# Nanobody replacements against a peptidase M48 protein

The target is a peptidase M48 domain-containing protein from Pseudomonadota, possibly just one domain of it.

Target sequence: MKYLILIILLTLNLNAKAESVPEIADPKLNDVALAIYVEGEIVILYNPNFCNMLGPLVCKFFLAHEYGHINLGHVLTGTYSAQTDLEADCWAVKNAPLLHVQAAHQHFLKDGFMGNWPHGTGVKRAERMSYCSAF

Starting nanobody, numbered sequentially rather than by an antibody scheme: QVKLQQSGGGLVQPGGSLRLSCAASESIDGFHILGWYRQAPGNQRELVATIYSGGTTRYADSVKGRFTISRDNAKNTVYLQMNNLEPGDTAVYYCNLILYLSRTQRYRYWGQGTQVTVSS

A model of the two together, with the target as the first chain:
Amino acid sequence: MKYLILIILLTLNLNAKAESVPEIADPKLNDVALAIYVEGEIVILYNPNFCNMLGPLVCKFFLAHEYGHINLGHVLTGTYSAQTDLEADCWAVKNAPLLHVQAAHQHFLKDGFMGNWPHGTGVKRAERMSYCSAF
Amino acid sequence: QVKLQQSGGGLVQPGGSLRLSCAASESIDGFHILGWYRQAPGNQRELVATIYSGGTTRYADSVKGRFTISRDNAKNTVYLQMNNLEPGDTAVYYCNLILYLSRTQRYRYWGQGTQVTVSS
């Protein structure tokens, strides 16, 4: 009984990271990444040129932000606002590998240029991440 | 406004082939997602095939290995090649193009529908 509960919790954690939400290159995307619902399926579009410019660790954080939208139900409800972007960033801070979070935090502090995407300015976004990372 | 004109459907025997065409009134090069859907009588519309702007294709399990989606940007046309057709493929087929301008601003365009009938 106790081991079944533990196994379920472990598989939920693996499913949050290992589920094959298809990550599909879209060089015309005007964002680093975008989670969308295409009738019956959620996919993530990502711009490979922007990911190359950001580097692999920071790009992985942007993907984790989209998984935040997916796991928090924003994609299926179509609910997007400053509040849901904050929630997705905090989901990514809690669930992405620490190295990805640290790299993204440094990126937003150092250069607001790449942080000028629709999710807020670099400095303000880095500040919000620090609140989430009070763990 | 983008208009989509479909062609290429009809009646075919089981095991036969058809190619559906969907010609757009404007360039398709800027669209993020091009797809084919189908709806049989009494059923909900279902996704059949998708091609993304980067060239990735995805298929419903029921058509994998038999159907191929493709695009010709020079002709502003999306195709669905349907091989080894089965009676269960009988439906009205719709092409669909999607453009995302932002996370909250999406444009979706539908073709008029093309009947495909597979009967012995």
């Amino acid at each position: 009984m106790k081991y079944l509960i533990l196994i379920i919790l472990l598989t939920l954690n693996l499913n949050a990271k290992a589920e094959s939400v298809p990550e599909i290159a879209d060089p015309k995307l005007n964002d680093v990444a975008l989670a969308i619902y295409v009738e019956g399926e959620i996919v993530i579009l990502y711009n490979p040129n922007f990911c190359n410019m950001l580097g692999p660790l920071v790009c992985k954080f942007f993907l984790a932000h989209e998984y935040g939208h997916i796991n928090l139900g924003h994609v299926l409800t179509g609910t997007y606002s400053a509040q849901t972007d904050l929630e997705a960033d905090c989901w990514a801070v809690k669930n992405a590998p620490l190295l990805h979070v640290q790299a993204a935090h440094q990126h937003f502090l150092k250069d607001g240029f790449m942080g000028n995407w629709p999710h807020g300015t670099g400095v303000k976004r880095a500040e919000r991440m620090s609140y989430c990372s009070a763990f | 406004q983008v208009k989509l004109q479909q062609s290429g459907g009809g009646l075919v025997q089981p095991g036969g082939s058809l190619r559906l065409s969907c010609a757009a009134s404007e360039s398709i090069d800027g669209f993020h997602i091009l797809g084919w859907y189908r709806q049989a009588p009494g059923n909900q519309r279902e996704l059949v095939a998708t091609i993304y702007s980067g060239g990735t294709t995805r298929y419903a399990d029921s058509v994998k290995g038999r159907f191929t989606i493709s695009r010709d940007n020079a002709k502003n046309t999306v195709y669905l090649q349907m091989n080894n057709l089965e009676p269960g493929d009988t439906a009205v087929y719709y092409c669909n193009l999607i453009l995302y301008l932002s996370r909250t601003q999406r444009y979706r365009y539908w073709g008029q529908g093309t009947q495909v009938t597979v009967s012995s």

All structures and outcomes here are computer predictions, not laboratory measurements.

## Round 1

Is p.Thr104Ser, in the binder's CDR3, likely to gain or lose affinity? The starting design has no reliable pose, so Thr104's partners are unknown.

It is predicted to gain affinity and becomes the baseline. Serine lacks threonine's methyl group and makes no consistent target contact, so the contacts leave the gain unexplained.

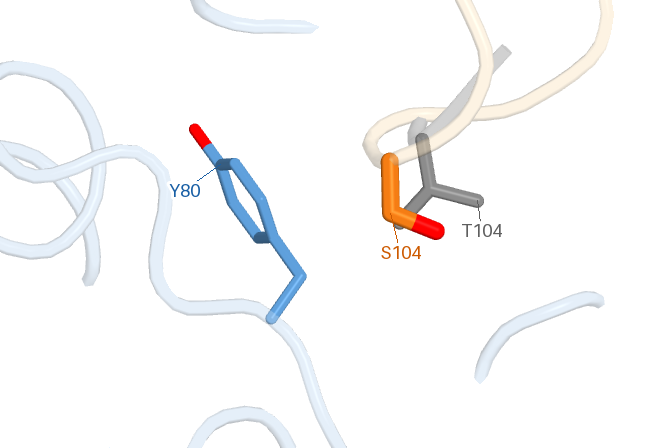
Close-up of p.Thr104Ser with target Tyr80, showing the old side chain in gray, the new in orange and the target in blue. Here and below, any dashes link polar atoms that lie close in one sampled model; the text goes by what most predictions agree on, which may be fewer bonds.

## Round 2

Does p.Phe31Tyr damage binding? In CDR1, Phe31 rests against target Asp26, Leu29 and Leu45.

It does; predicted binding suffers badly, and the baseline stays. No dependable pose emerges. Tyrosine adds only a hydroxyl, which may be hard to accommodate beside two leucines.

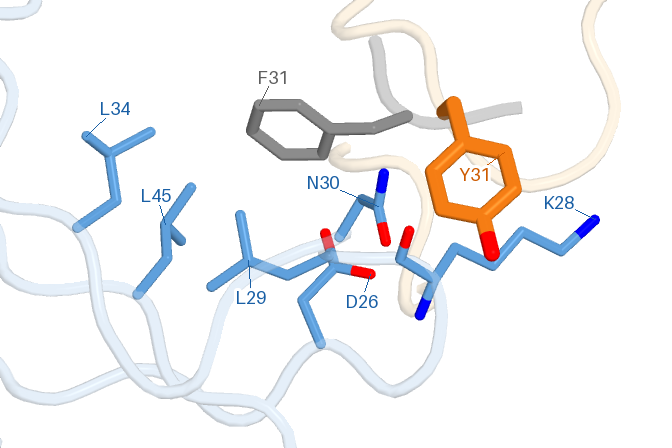
p.Phe31Tyr overlaid on the earlier pose, with target Asp26, Leu29 and Leu45.

## Round 3

Is p.Tyr52Phe/p.Thr56Ile a help, a hindrance or neither? Both CDR2 residues lie against target Ile24, and Tyr52 also meets target Leu45.

A predicted hindrance, so the pair is dropped. The pose becomes uncertain. Each replacement removes a hydroxyl, suggesting that a greasier surface is not enough for these strand residues, though neither can be blamed individually.

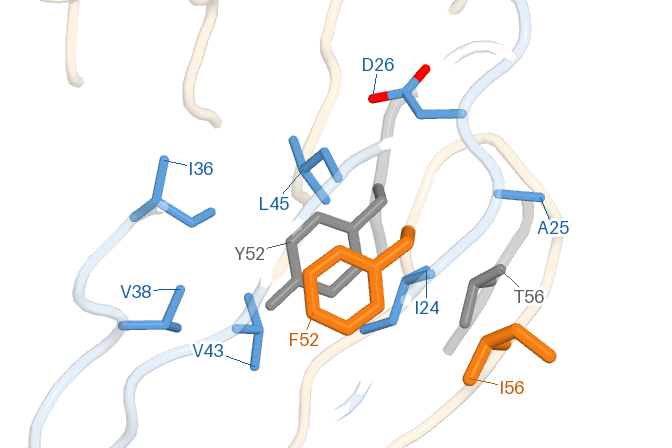
p.Tyr52Phe/p.Thr56Ile with target Ile24 and Leu45.

## Round 4

What happens to binding with p.Phe31Ser, which removes the CDR1 ring lying on target Asp26, Leu29 and Leu45?

Predicted binding falls sharply, and the baseline holds. The variant has no trustworthy pose. Small, polar serine probably cannot cover the leucines as phenylalanine does.

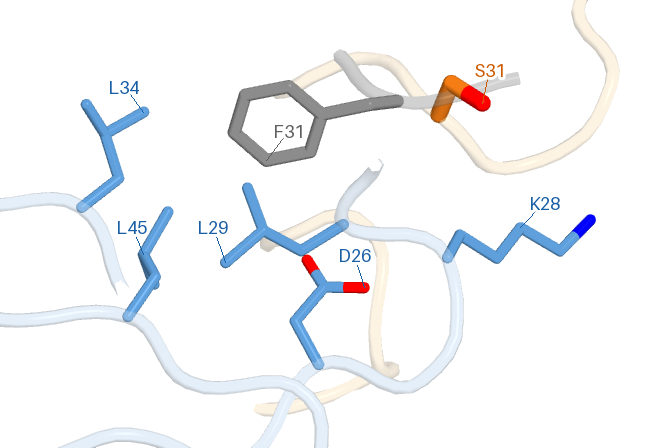
p.Phe31Ser overlaid on the earlier pose, with target Asp26, Leu29 and Leu45.

## Round 5

Is p.Asp29Tyr/p.Gly30Trp likely to raise or lower affinity? Both CDR1 residues only graze Lys28, on a target loop.

Affinity is expected to drop, and neither replacement is kept. The binder cannot be placed with confidence. Two bulky rings may crowd the loop, and the pair also gives up glycine's flexibility and a negative charge near the lysine.

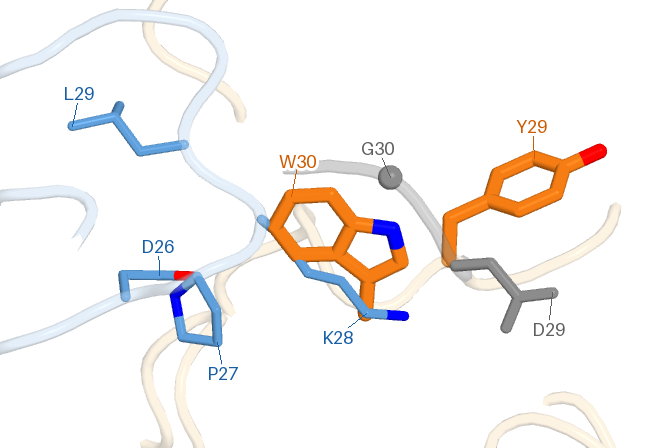
p.Asp29Tyr/p.Gly30Trp overlaid on the earlier pose, with target Asp26, Lys28 and Leu29.

## Round 6

Does p.Phe31Asp harm binding? The baseline's CDR1 ring contacts target Asp26, Leu29 and Leu45.

It does, severely in the prediction, and Phe31 stays. No clear pose remains. A carboxylate probably suits neither the leucines nor the like-charged target Asp26.

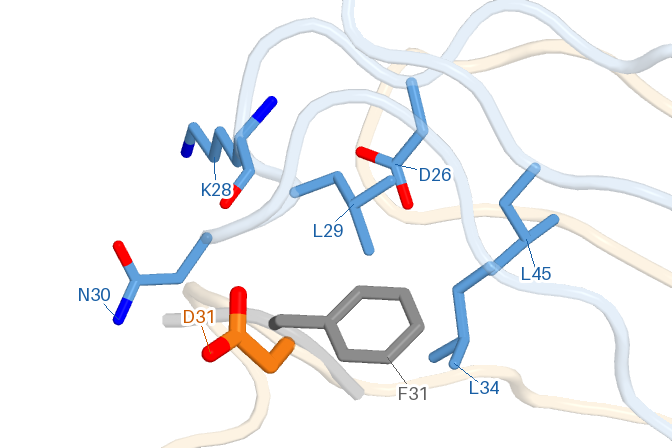
p.Phe31Asp with target Asp26, Leu29 and Leu45.

## Round 7

What is the verdict on p.Tyr52Phe/p.Arg103Ser? Tyr52 in CDR2 contacts target Ile24 and Leu45. Arg103 in CDR3 forms salt bridges with target Asp31 and Glu66, hydrogen-bonds to target His119 and the Ala33 backbone, and leans on target Leu34 and Tyr80.

A major predicted hindrance; the baseline is unchanged. The pose is unresolved. Serine has neither arginine's reach nor its charge, a plausible cause, although Phe52 may contribute.

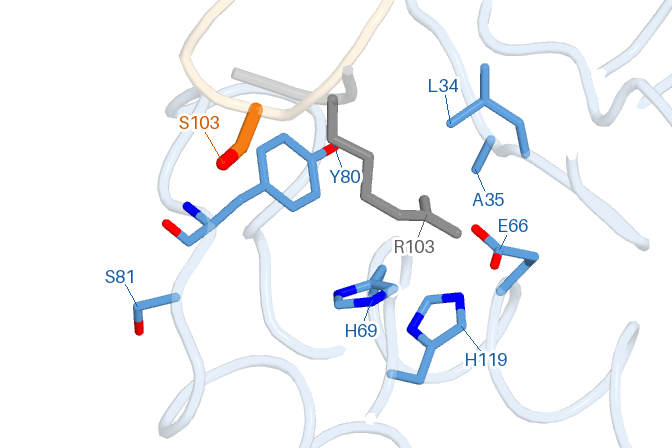
p.Arg103Ser overlaid on the earlier pose, with target Leu34, Glu66, Tyr80 and His119.

## Round 8

How does binding respond to p.Phe31Ile/p.Ser53Leu? Phe31 in CDR1 sits on target Asp26, Leu29 and Leu45, while Ser53 in CDR2 hydrogen-bonds to target Asp26 and touches target Lys28.

Modelled binding decreases, and the pair is discarded. No reliable pose is found. Isoleucine is hydrophobic but lacks a flat ring, and leucine cannot make serine's side-chain hydrogen bond; either could matter.

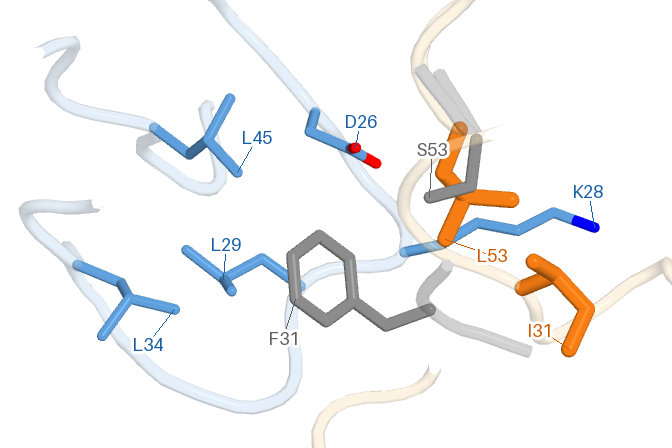
p.Phe31Ile/p.Ser53Leu overlaid on the earlier pose, with target Asp26, Lys28, Leu29 and Leu45.

## Round 9

Is p.Arg103Ile likely to gain or lose affinity? This CDR3 arginine pairs with target Asp31 and Glu66 and also contacts target Ala33, Leu34, Tyr80 and His119.

It is predicted to lose affinity, so Arg103 stays. The pose is again uncertain. Isoleucine offers hydrophobic surface but no charge, suggesting that arginine's salt bridges and hydrogen bonds matter.

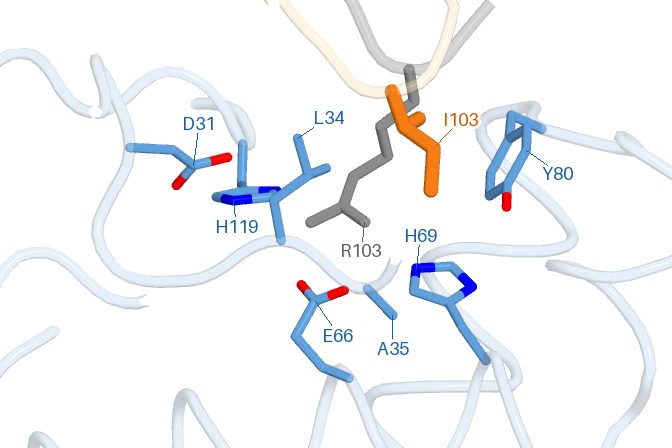
p.Arg103Ile with target Asp31, Leu34, Glu66 and Tyr80.

## Round 10

Does p.Ile33Val/p.Ser104Thr damage binding? Ile33 in CDR1 brushes target Ile36 and Val38, and Ser104 in CDR3 has no consistent partner.

It doesn't; predicted binding improves, giving a new baseline. Val33 keeps the same light contacts, and Thr104 meets target Tyr80. The pose shifts: binder Asp29 forms a salt bridge with target Lys28, binder His32 reaches target Lys28 and Leu29, and binder Phe31 leaves target Asp26 and Leu45. With Thr104 restored, only Val33 differs from the start, so it accounts for the gain over that design, perhaps by letting CDR1 settle differently.

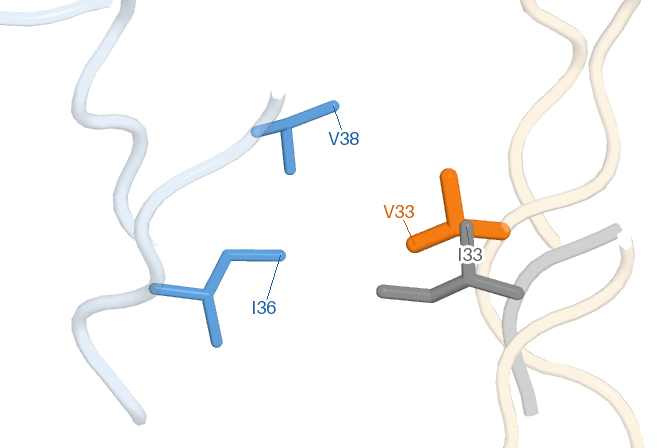
p.Ile33Val with target Ile36 and Val38.

## Round 11

Does p.Leu34Met/p.Thr50Ile help, hinder or do neither? Neither binder Leu34 in CDR1 nor Thr50 in CDR2 touches the target consistently.

It is predicted to help, and both replacements join the baseline. Met34 makes no steady contact, while Ile50 just reaches target Val38. The pose moves again: binder Phe31 regains target Asp26 and Leu45, binder Ile28 makes a backbone hydrogen bond to target Lys28, and the new Asp29 and His32 contacts disappear. The benefit may be indirect, through loop positioning, and cannot be assigned to either replacement.

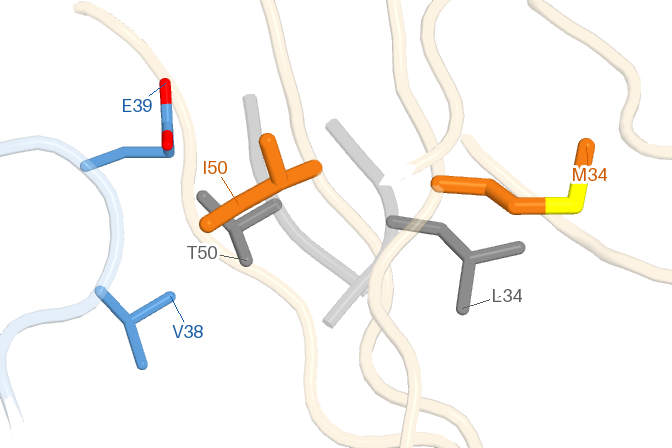
p.Leu34Met/p.Thr50Ile with target Val38 and Glu39.

## Round 12

What happens to binding with p.Arg58Met/p.Arg103Ile? Arg58 in CDR2 lies against target Glu41, forms a salt bridge with it, and hydrogen-bonds to the target backbone at Val38 and Glu39. Arg103 in CDR3 contacts target Leu34, Tyr80 and Glu66.

Computed binding drops steeply, and both arginines stay. Met58 merely skims target Glu41. Ile103 still rests on target Leu34 and Tyr80 but cannot pair with Glu66. Losing two salt bridges and the hydrogen bonds is the likely cost.

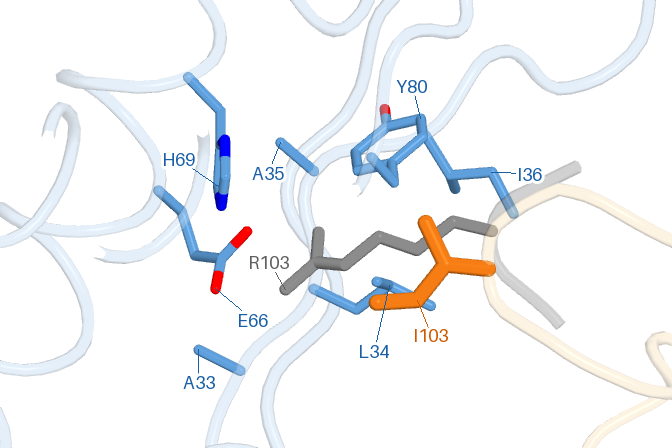
p.Arg103Ile with target Leu34, Glu66 and Tyr80.

## Round 13

Is affinity likely to rise or fall with p.Phe31Lys/p.Val33Ile, both in CDR1? Phe31 now contacts target Asp26, Ile36 and Leu45 and shares a backbone hydrogen bond with target Lys28. Val33 grazes target Val38.

Affinity is expected to fall a long way, leaving the baseline in place. There is no dependable pose. Lysine brings charge to a largely hydrophobic patch, and Ile33 undoes an earlier favorable replacement, so both may contribute.

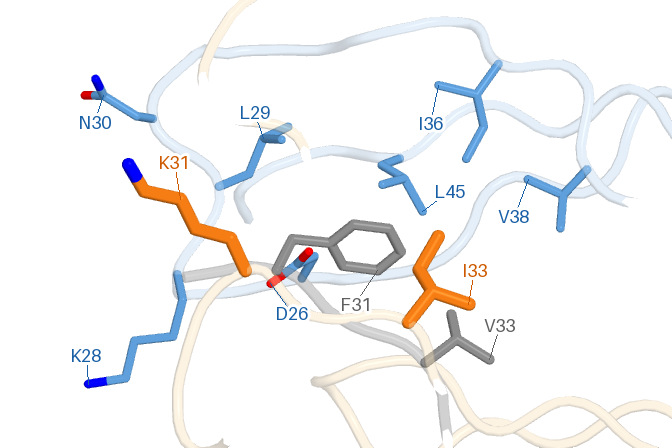
p.Phe31Lys/p.Val33Ile with target Asp26, Ile36, Val38 and Leu45.

## Round 14

Does p.Tyr52His/p.Thr104Ile impair binding? Tyr52 in CDR2 covers target Ile24, Val38 and Leu45, and Thr104 in CDR3 sits against target Gly78 and Tyr80.

It does; modelled binding suffers greatly, and the pair is set aside. The binder's placement is uncertain. Smaller, more polar histidine may cover the hydrophobic strands poorly, or isoleucine may crowd the target loop.

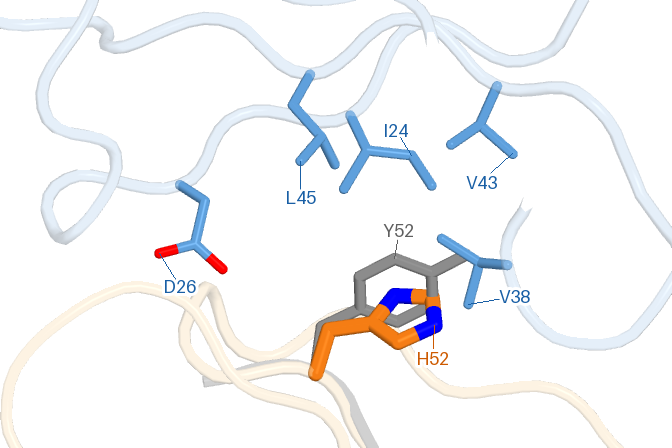
p.Tyr52His overlaid on the earlier pose, with target Ile24, Val38 and Leu45.

## Round 15

Is p.Thr56Ile/p.Arg103Ile a help or a hindrance, if either? Thr56 in CDR2 touches target Ile24. Arg103 in CDR3 lies on target Leu34 and Tyr80 and forms a salt bridge with target Glu66.

A large predicted hindrance, so the baseline remains. Ile56 meets target Pro22 instead, and Ile103 keeps the packing without the salt bridge. Binder Ile28 and Arg58 also lose their hydrogen bonds involving backbone atoms, suggesting that the disturbance spreads across the interface.

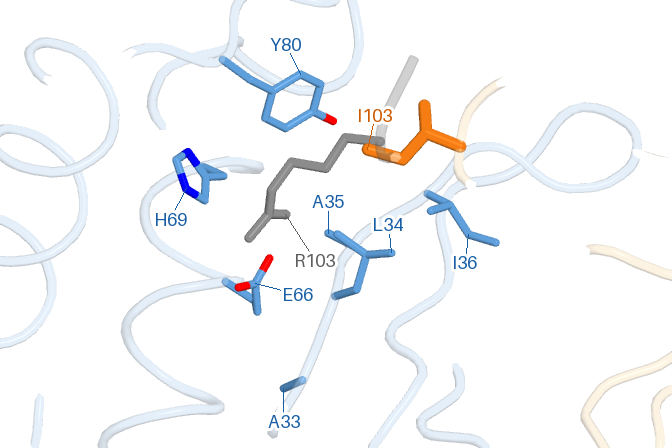
p.Arg103Ile with target Leu34, Glu66 and Tyr80.

## Round 16

What does p.Val33Leu/p.Arg58Lys do to binding? Val33 in CDR1 brushes target Val38. Arg58 in CDR2 pairs with target Glu41 and hydrogen-bonds to the target backbone at Val38 and Glu39.

Predicted binding decreases markedly, and neither replacement is kept. No clear pose forms. Lysine preserves the charge but may not reach several acceptors at once as arginine does, and leucine may be too large at position 33.

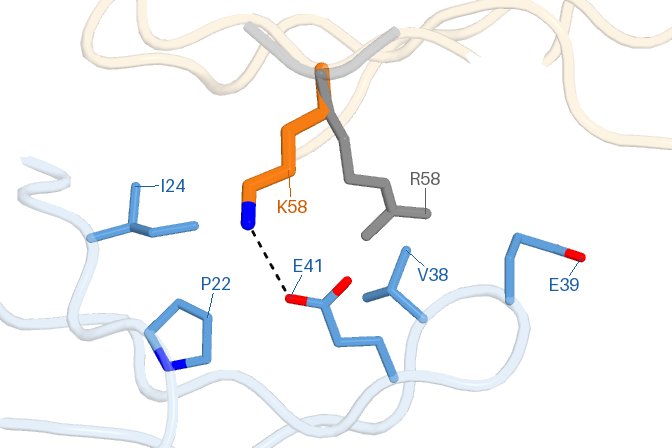
p.Arg58Lys with target Val38, Glu39 and Glu41.

## Round 17

Is p.Gly30Ser/p.Ile50Thr likely to gain or lose affinity? Gly30 in CDR1 lightly touches target Lys28, as Ile50 in CDR2 does target Val38.

A large loss is predicted, and the baseline stands. Neither new residue holds a target contact, and the pose shifts. Binder His32, Arg58 and Tyr100 pick up target Leu29, Pro22 and Leu34, respectively. However, binder Ile28 loses its hydrogen bond to target Lys28, and binder Phe31 leaves target Asp26 and Leu45. Either replacement may have unseated CDR1.

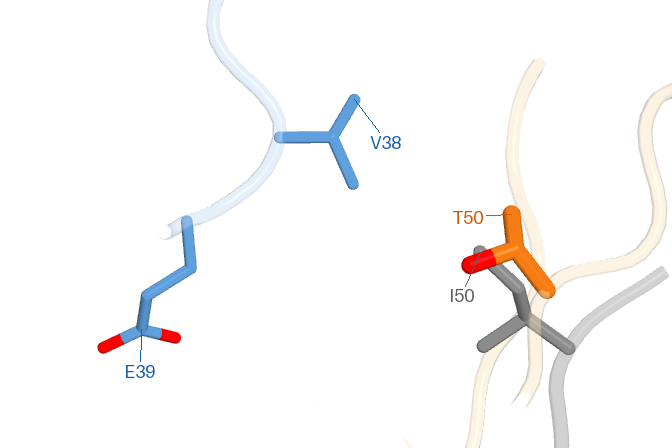
p.Ile50Thr with target Val38 and Glu39.

## What the predictions favor

The best design comes from round 11 and carries p.Ile33Val/p.Leu34Met/p.Thr50Ile. It has a confidently modelled interface and is predicted to bind far better than the start.

Final sequence: QVKLQQSGGGLVQPGGSLRLSCAASESIDGFHVMGWYRQAPGNQRELVAIIYSGGTTRYADSVKGRFTISRDNAKNTVYLQMNNLEPGDTAVYYCNLILYLSRTQRYRYWGQGTQVTVSS

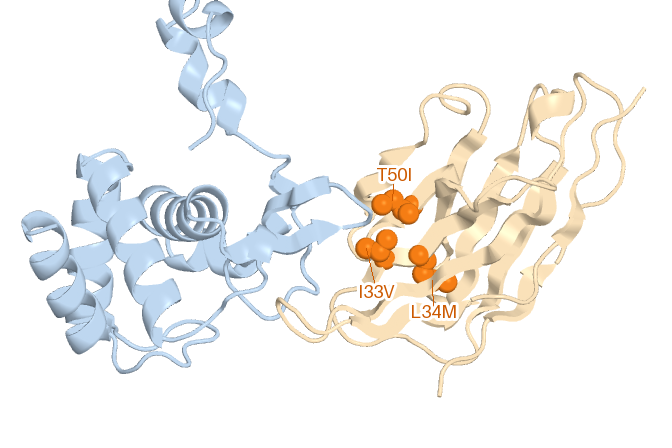
The whole final complex, with the target in pale blue, the binder in pale orange and side chains that differ from the start as orange spheres.

The predictions favor aromatic cover for the target's hydrophobic strands: binder Phe31 on Ile36 and Leu45, Tyr52 on Ile24, Val38 and Leu45, and Tyr100 on Ile36 and Val38. Small polar residues line the edges, with binder Ser53 hydrogen-bonding to target Asp26, Thr56 against target Ile24, and Thr104 against target Gly78 and Tyr80.

The target's acidic residues favor arginines: binder Arg58 for Glu41, Arg103 for Glu66, and Arg108 for Glu39. Tyr100 and Arg108 are never varied, so their roles rest on the model alone. Binder Val33 and the Met34/Ile50 pair touch little and probably help position the loops.

The clearest things to avoid are polar or charged side chains at binder position 31, even tyrosine, and loss of the arginine at 103. Replacements at binder Gly30, Tyr52, Ser53, Thr56 and Arg58 also look unfavorable, though they appear only in pairs.